User: The target is a transposase IS30-like HTH domain-containing protein from the Bacillus cereus group: MSYKIQKSQPFTISDLRKLEKKEKQTSRQRRITAVRMVMEGYTMVDVAAILGMHRQSVASYSKKVQRT

The starting binder is an antibody Fv: VH: EVQLVESGGGLVQPGGSLRLSCEASEITISDYLMNWVRQAPGKGLEWVSIIYPSGATNYADSVKGRFTISRDNSKNTMYLQMNSLRAEDTAVYYCARFRIYNGFDFWGQGTLVTVSS VL: QSVLTQPPSVSAAPGQKVTISCSGSSSNIGINPVSWYQQLPGTAPKLLIYDNSDRASGIPDRFSGSKSGTSATLGITGLQTGDEADYYCGTMDDSSRRVVFGGGTKLTVL

The predicted pose of the binder on its target:
Amino acid sequence: MSYKIQKSQPFTISDLRKLEKKEKQTSRQRRITAVRMVMEGYTMVDVAAILGMHRQSVASYSKKVQRT
Amino acid sequence: EVQLVESGGGLVQPGGSLRLSCEASEITISDYLMNWVRQAPGKGLEWVSIIYPSGATNYADSVKGRFTISRDNSKNTMYLQMNSLRAEDTAVYYCARFRIYNGFDFWGQGTLVTVSS
Amino acid sequence: QSVLTQPPSVSAAPGQKVTISCSGSSSNIGINPVSWYQQLPGTAPKLLIYDNSDRASGIPDRFSGSKSGTSATLGITGLQTGDEADYYCGTMDDSSRRVVFGGGTKLTVL
Repeated sequence: MSYKIQKSQPFTISDLRKLEKKEKQTSRQRRITAVRMVMEGYTMVDVAAILGMHRQSVASYSKKVQRT
Repeated sequence: EVQLVESGGGLVQPGGSLRLSCEASEITISDYLMNWVRQAPGKGLEWVSIIYPSGATNYADSVKGRFTISRDNSKNTMYLQMNSLRAEDTAVYYCARFRIYNGFDFWGQGTLVTVSS
Repeated sequence: QSVLTQPPSVSAAPGQKVTISCSGSSSNIGINPVSWYQQLPGTAPKLLIYDNSDRASGIPDRFSGSKSGTSATLGITGLQTGDEADYYCGTMDDSSRRVVFGGGTKLTVL
């Protein structure tokens, strides 16, 4: 029924907040949070430090969510 | 073992200036969220300032415009430049590392700043 | 006033149980993990609980944490006289991009 969000559509910050709330796996939830924070204007190096993630992981997940 | 050692506290008159230092060992401070947290005598903890790995900073409203956080990565040392000091700035000043999922996991011993006529 | 609200004091006898509440908002406790700190007299604060409910290294399991909605709770069972301290909650506030603390709770063990 729903065509709310397709892979080719950019996620909004609100969309990511909803996904964060639904995600049960801690590591996957942190990946979603990382992308949201980058979208909120944090640098990738700061997001990695805030969340205790490797900088490459933040960069990798941000690319996967964003459209070229 | 990770150690954070504050220094530079002392007695200063209102309107004066002071610079605090926090020297770190066993961690590279430019990789982490480094903070100043203060505690007035008999009072609770008050967050003061943060410096991010990128060099971005933020401040509590009570100190904004008067205090400046900075660091020297070659010395692995963080600083707090405190200008236009007021009696209400009297406190023990701690440096501490913060991560959102880990809290403040390392604290220094604190350095006392007394602002008094 | 502190951004997060804690009772100013709590007390209980040795061996008993106490809880300490921490009340915030949707911009802080509601969306960010809560941590708890113990401050023994004359010492720097020490991390007790992080990520709402995880104990820091060396903290016994009689210390527990939980979060519901915009409130968090620190629980201490089997109270000992050495638990007499000030206890603080802390978290990130997204609306200000600042770290915020509760006002602190003095625990007295009678």

Where do they meet?

Model: The heavy chain (HC) covers the helical stretch around target D46, A49, I50 and L51 and reaches R30. The light chain (LC) meets R17, E40 and Y42. Binder residues carry HC or LC, target residues have no prefix, and numbering is sequential along each chain. All structures and outcomes here are computed predictions, not measurements.

User: The starting design is the reference until a variant beats it. HC Y101 rests against R30 and L51. What does HC Y101L do?

Model: It scores below the reference. No reliable pose emerges, but leucine may cover this patch less well than an aromatic ring.

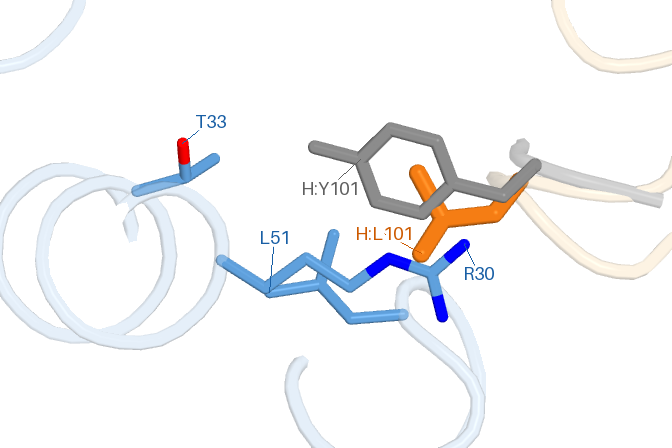
HC Y101L overlaid on the reference pose near R30, T33 and L51, with the old side chain gray, the new one orange and target residues blue. Dashes in these pictures mark polar contacts in a single prediction; the description keeps to bonds found in a majority of the models.

User: What about HC P53Y, HC S54G and LC R97I? The proline touches V45 and A49, the serine touches T43 and hydrogen-bonds to D46, and the arginine meets Y42 and bonds to the E40 backbone.

Model: Predicted affinity is lower. The binder's placement is uncertain, and no single substitution can be blamed.

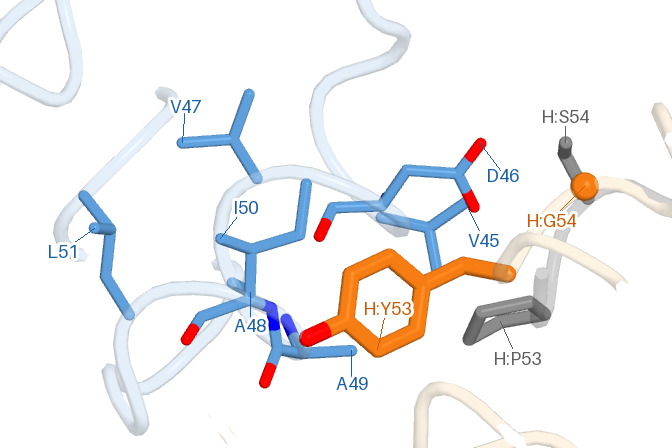
HC P53Y and HC S54G overlaid on the reference pose near V45, D46 and A49.

User: HC L33 contacts A49 and I50, HC Y52 contacts D46 and I50, and LC I31 grazes R17. How do HC L33V, HC Y52F and LC I31A fare?

Model: This variant scores far above the reference and replaces it. All three positions keep the same partners, so the contacts do not explain the gain. Trimmed side chains may fit more comfortably, though their contributions cannot be separated.

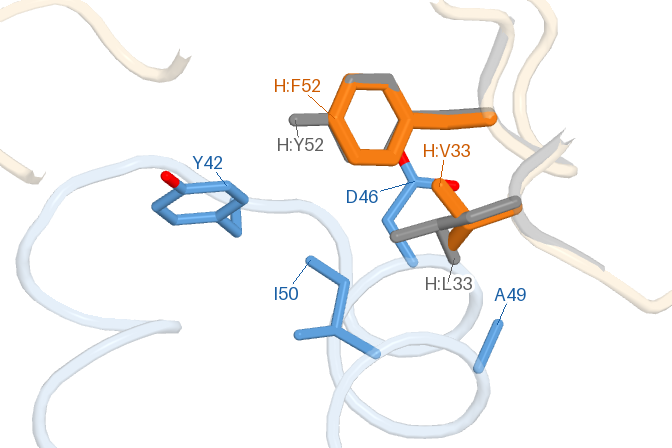
HC Y52F and HC L33V beside Y42, D46, A49 and I50.

User: And HC Y101N, replacing the ring that lies against R30 and L51?

Model: It is predicted to be very harmful, and yields no dependable pose. A short polar side chain probably cannot supply the ring's broad packing surface.

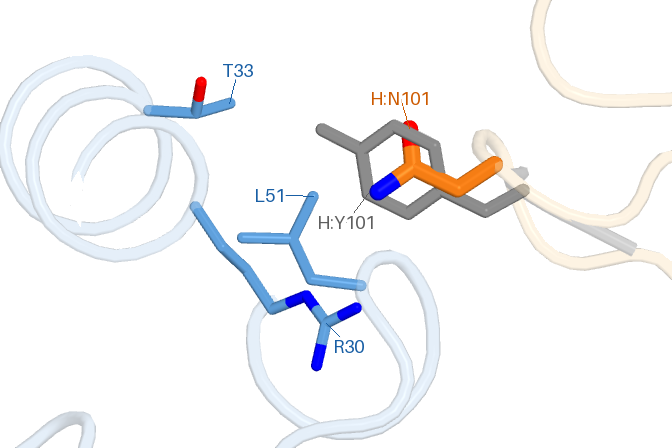
HC Y101N beside R30, T33 and L51.

User: HC S54 hydrogen-bonds to D46. HC I100 touches I50 and L51 and bonds to I50, backbone to backbone. What happens with HC S54E and HC I100D?

Model: Predicted affinity is much lower. The geometry is unresolved, but one new carboxylate might repel D46, while the other would be costly to bury against hydrophobic residues.

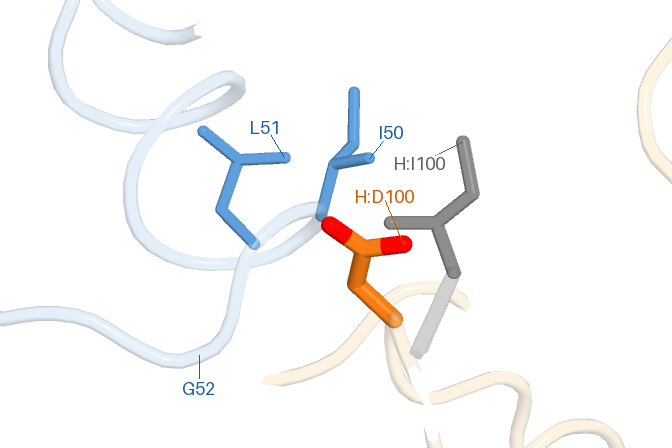
HC I100D overlaid on the reference pose near I50, L51 and G52.

User: What about HC I100L alone, at that same contact with I50 and L51?

Model: It is superior by the score and becomes the reference. Leucine keeps the backbone bond to I50 and lies against L51. HC Y101 gains contact with Q29 and T33, and the LC G30 backbone bonds to K21. Moving the side chain's branch point may let neighboring loops settle better.

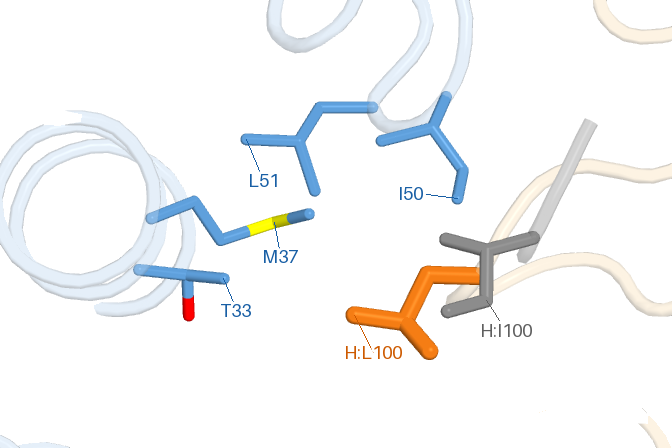
HC I100L among T33, M37, I50 and L51.

User: LC N32 hydrogen-bonds to R17. How does LC N32Y compare?

Model: It scores far below the reference. Tyrosine bonds to R36 instead. LC D51 gains a salt bridge to R30 and HC L100 touches I50, but HC Y101 leaves Q29, and the backbone bonds from LC G30 to K21 and LC A31 to R17 disappear. The bulky ring probably displaces its loop.

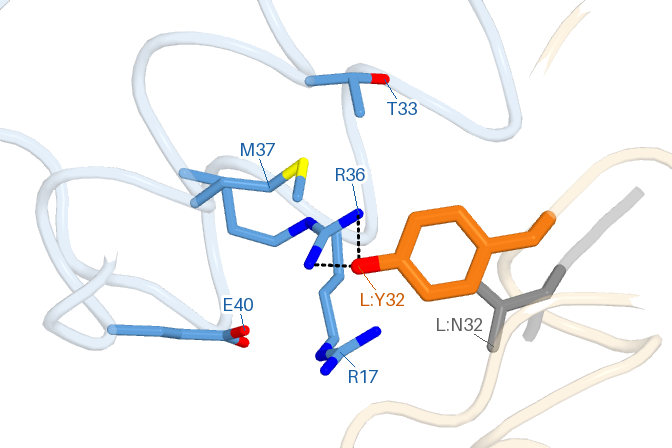
LC N32Y near R17, R36 and E40.

User: Consider HC R99K, HC Y101L and LC G30V. The arginine touches I50, the tyrosine spans Q29, R30, T33 and L51 with a hydrogen bond to T33, and the glycine backbone bonds to K21.

Model: Together they are predicted to be very harmful. Lysine only brushes A49 and I50, leucine retains just R30, and valine makes no lasting contact. HC L100 gains I50, while LC D94 approaches the like-charged E40. Lost packing and hydrogen bonds plausibly account for the drop.

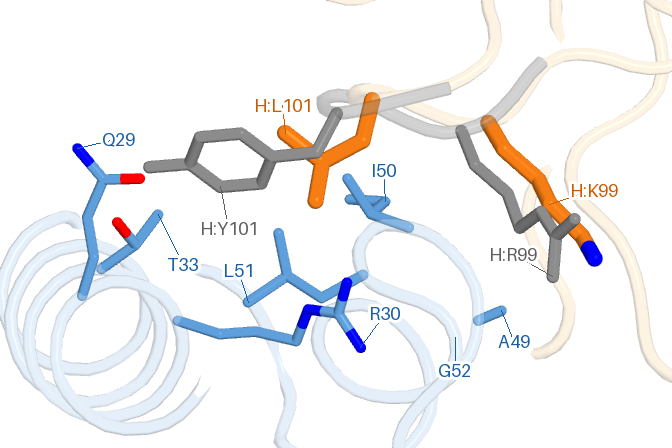
HC Y101L and HC R99K near R30, T33, I50 and L51.

User: With the same arginine on I50 and tyrosine bonded to T33, what about HC R99N and HC Y101F?

Model: The pair is inferior by the score. Asparagine skims A49 through G52, and phenylalanine keeps R30 and L51 but loses Q29 and T33. HC L100 gains I50, and LC G30 loses its K21 bond. The tyrosine hydroxyl may matter, although this variant does not isolate it.

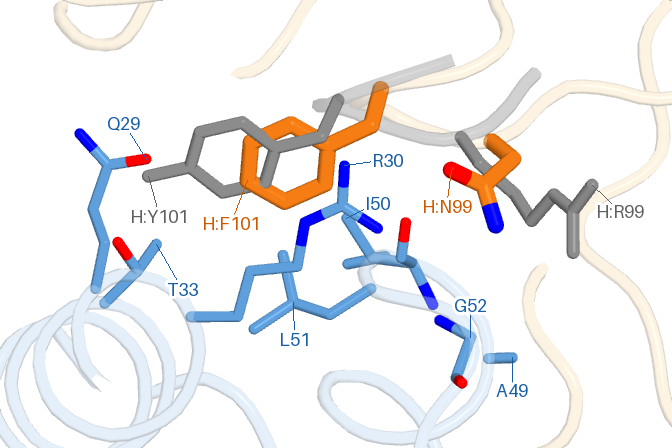
HC Y101F and HC R99N near Q29, R30, T33 and I50.

User: HC V33 sits against A49 and I50, and HC R99 against I50. What do HC V33Y and HC R99Y give?

Model: Much lower predicted affinity. HC Y33 contacts D46, A49 and I50 and bonds to the D46 backbone, while HC Y99 meets G52. The pose shifts, however, and HC F52 loses Y42 and I50. The added rings probably crowd this part of the interface.

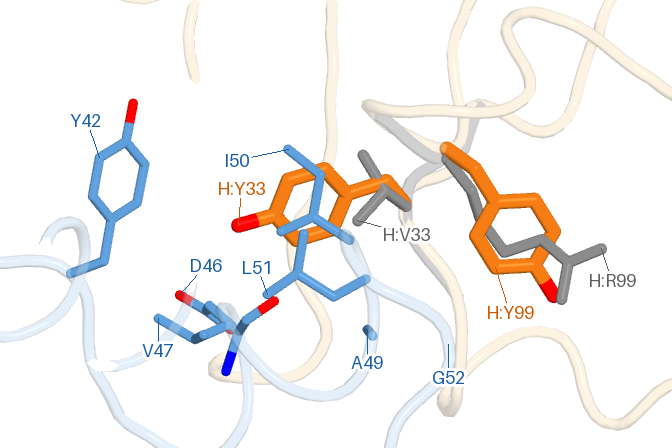
HC V33Y and HC R99Y around D46, A49, I50 and G52.

User: How about HC V33A, HC Y101M and LC R97F? The old residues contact A49 and I50, the patch around T33, and E40 and Y42, respectively.

Model: The variant scores far below the reference and cannot be placed with confidence. Reduced packing or loss of the arginine's hydrogen bond could contribute.

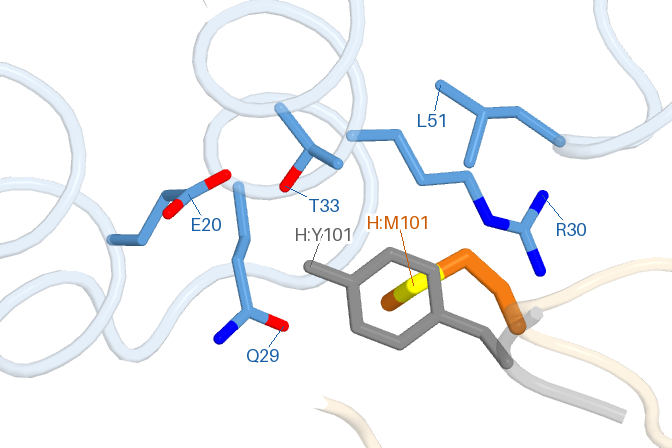
HC Y101M near Q29, R30, T33 and L51.

User: HC F98 touches I50, LC D94 forms a salt bridge with R17, and LC R97 meets Y42 and the E40 backbone. What of HC F98Y, LC D94N and LC R97G?

Model: The combination is predicted to be harmful. Tyrosine keeps I50, but asparagine merely grazes R36 and glycine hardly reaches Y42. LC G30 and LC A31 also lose their backbone bonds. A weakened light-chain polar network seems the likely cause.

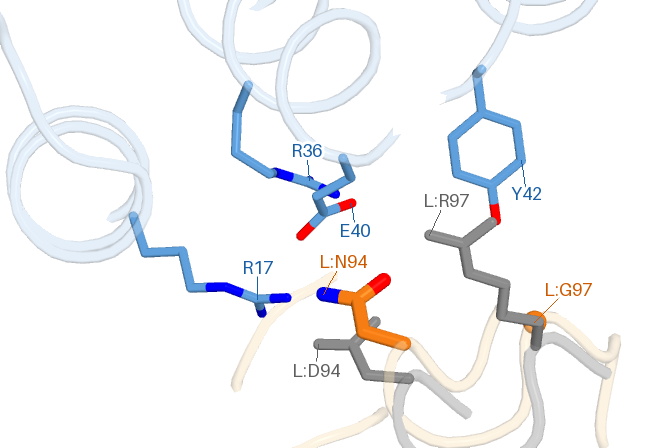
LC R97G and LC D94N beside R17, R36, E40 and Y42.

User: And HC V33Y with HC L100G? The valine contacts A49 and I50, while the leucine touches L51 and bonds to the I50 backbone.

Model: That variant is far inferior by the score, with no trustworthy pose. Tyrosine may crowd the helix, and glycine may loosen its loop while removing hydrophobic contact.

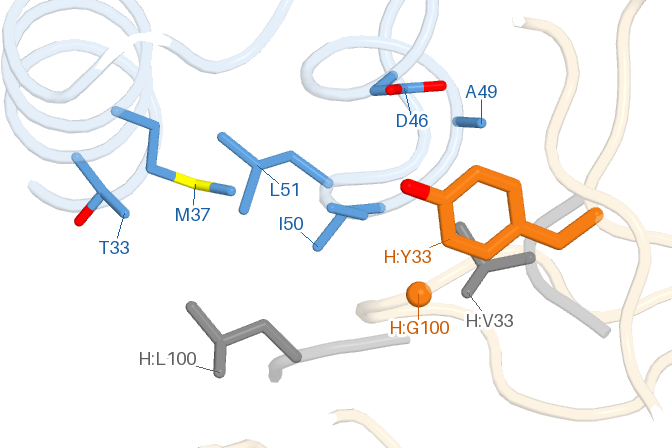
HC V33Y and HC L100G near D46, A49, I50 and L51.

User: LC N32 hydrogen-bonds to R17, and LC M92 lies against I50. What happens with LC N32E and LC M92Y?

Model: Predicted affinity is higher, making this the reference. Glutamate forms a salt bridge with R17, and tyrosine keeps I50 while hydrogen-bonding to Y42. LC D94 adds a salt bridge to R36 and a bond to Y42, though it nears the like-charged E40. Better charge pairing and hydrogen bonding probably help, but neither substitution can take sole credit.

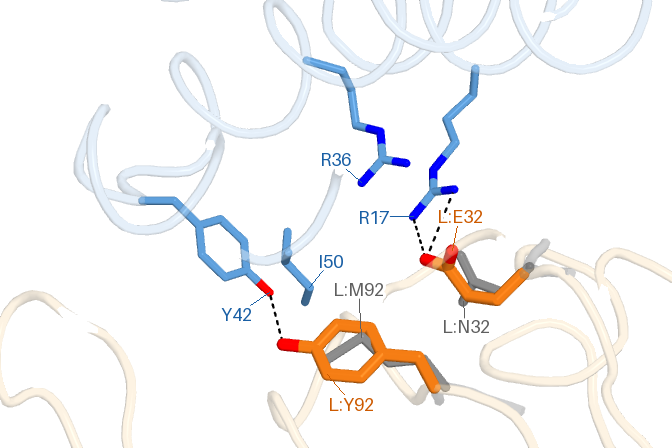
LC M92Y and LC N32E beside R17, R36, Y42 and I50.

User: HC S54 bonds to D46 through both backbone and side chain, and LC R97 touches Y42 and bonds to the E40 backbone. How do HC S54L and LC R97K fare?

Model: They score below the reference. Leucine keeps the backbone bond and touches T43 and V45, and lysine stays against Y42. Both side-chain hydrogen bonds vanish, and the extra packing apparently does not compensate.

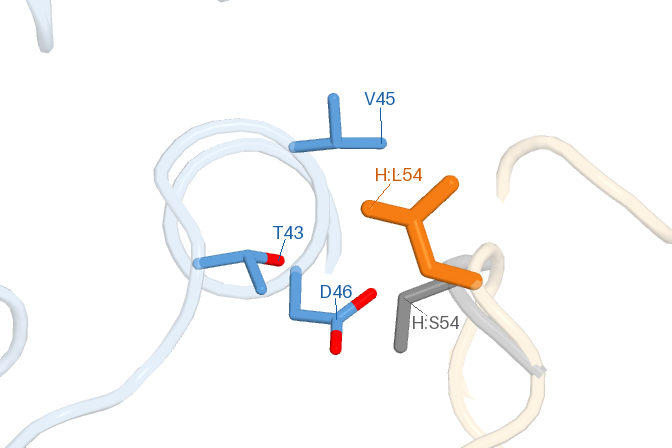
HC S54L beside T43, V45 and D46.

User: HC D31 only brushes A49. What does HC D31E do?

Model: It is predicted to be harmless, scoring about level with the reference, which stays. Glutamate also just brushes A49, so its extra length seems to matter little.

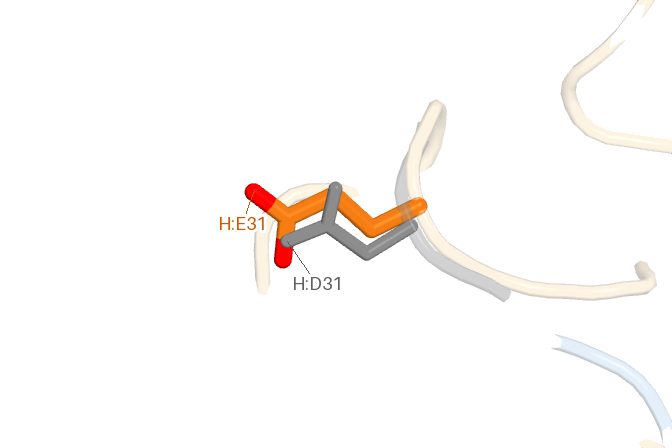
HC D31E, with no target residue close enough to be drawn.

User: And HC A56S, where alanine scarcely touches D46?

Model: Predicted affinity is essentially unchanged, and the substitution is not kept. Serine is just as marginal to D46. The bond from LC G30 to K21 disappears, suggesting that it is not essential.

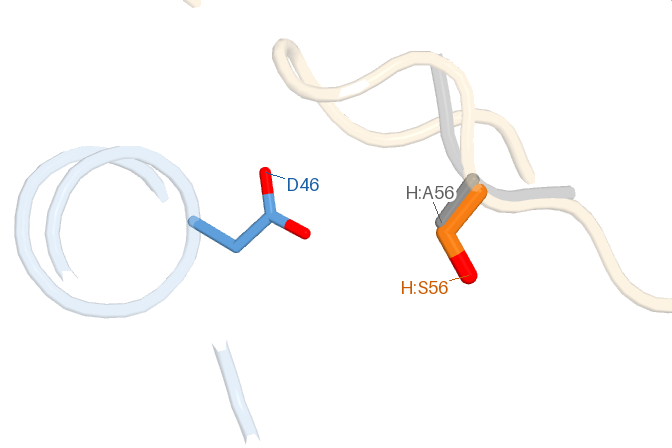
HC A56S beside D46.

User: Which design comes out best, and what does this target want?

Model: The best carries HC L33V, HC Y52F, HC I100L, LC I31A, LC N32E and LC M92Y. It scores far above the start, with a confidently predicted interface: VH: EVQLVESGGGLVQPGGSLRLSCEASEITISDYVMNWVRQAPGKGLEWVSIIFPSGATNYADSVKGRFTISRDNSKNTMYLQMNSLRAEDTAVYYCARFRLYNGFDFWGQGTLVTVSS VL: QSVLTQPPSVSAAPGQKVTISCSGSSSNIGAEPVSWYQQLPGTAPKLLIYDNSDRASGIPDRFSGSKSGTSATLGITGLQTGDEADYYCGTYDDSSRRVVFGGGTKLTVL

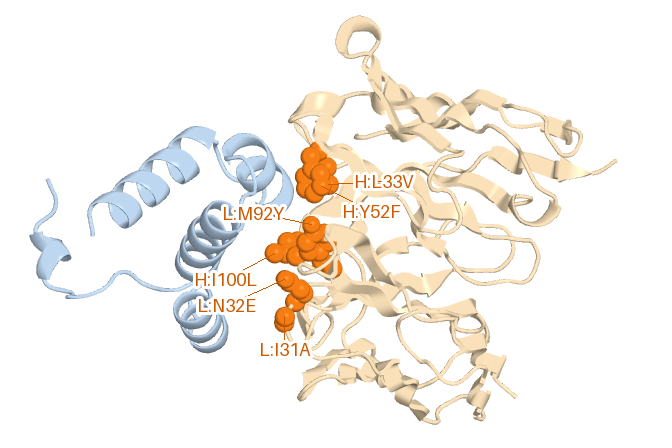
The final complex, with the target pale blue, the binder pale orange and side chains that differ from the start as orange spheres.

The predictions favor closely fitted packing around A49, I50 and L51: compact HC V33, aromatic HC F52 nearby, and HC L100 with its backbone bond to I50, supported by HC P53, HC F98 and HC R99. They favor tyrosine at HC 101, its ring against R30 and L51 and its hydroxyl available to T33. Every variant replacing it scores lower.

Around that core, they favor matched polar partners: HC S54 for D46, acidic LC E32 and LC D94 for the basic patch of R17 and R36, LC Y92 for Y42, and LC R97 for the E40 backbone. They disfavor a bulky ring at LC 32. On the less direct evidence of combined substitutions, they also disfavor tyrosine at HC 33, acids beside D46 or the hydrophobic core, glycine at HC 100, and stripping out the side-chain hydrogen bonds at the rim.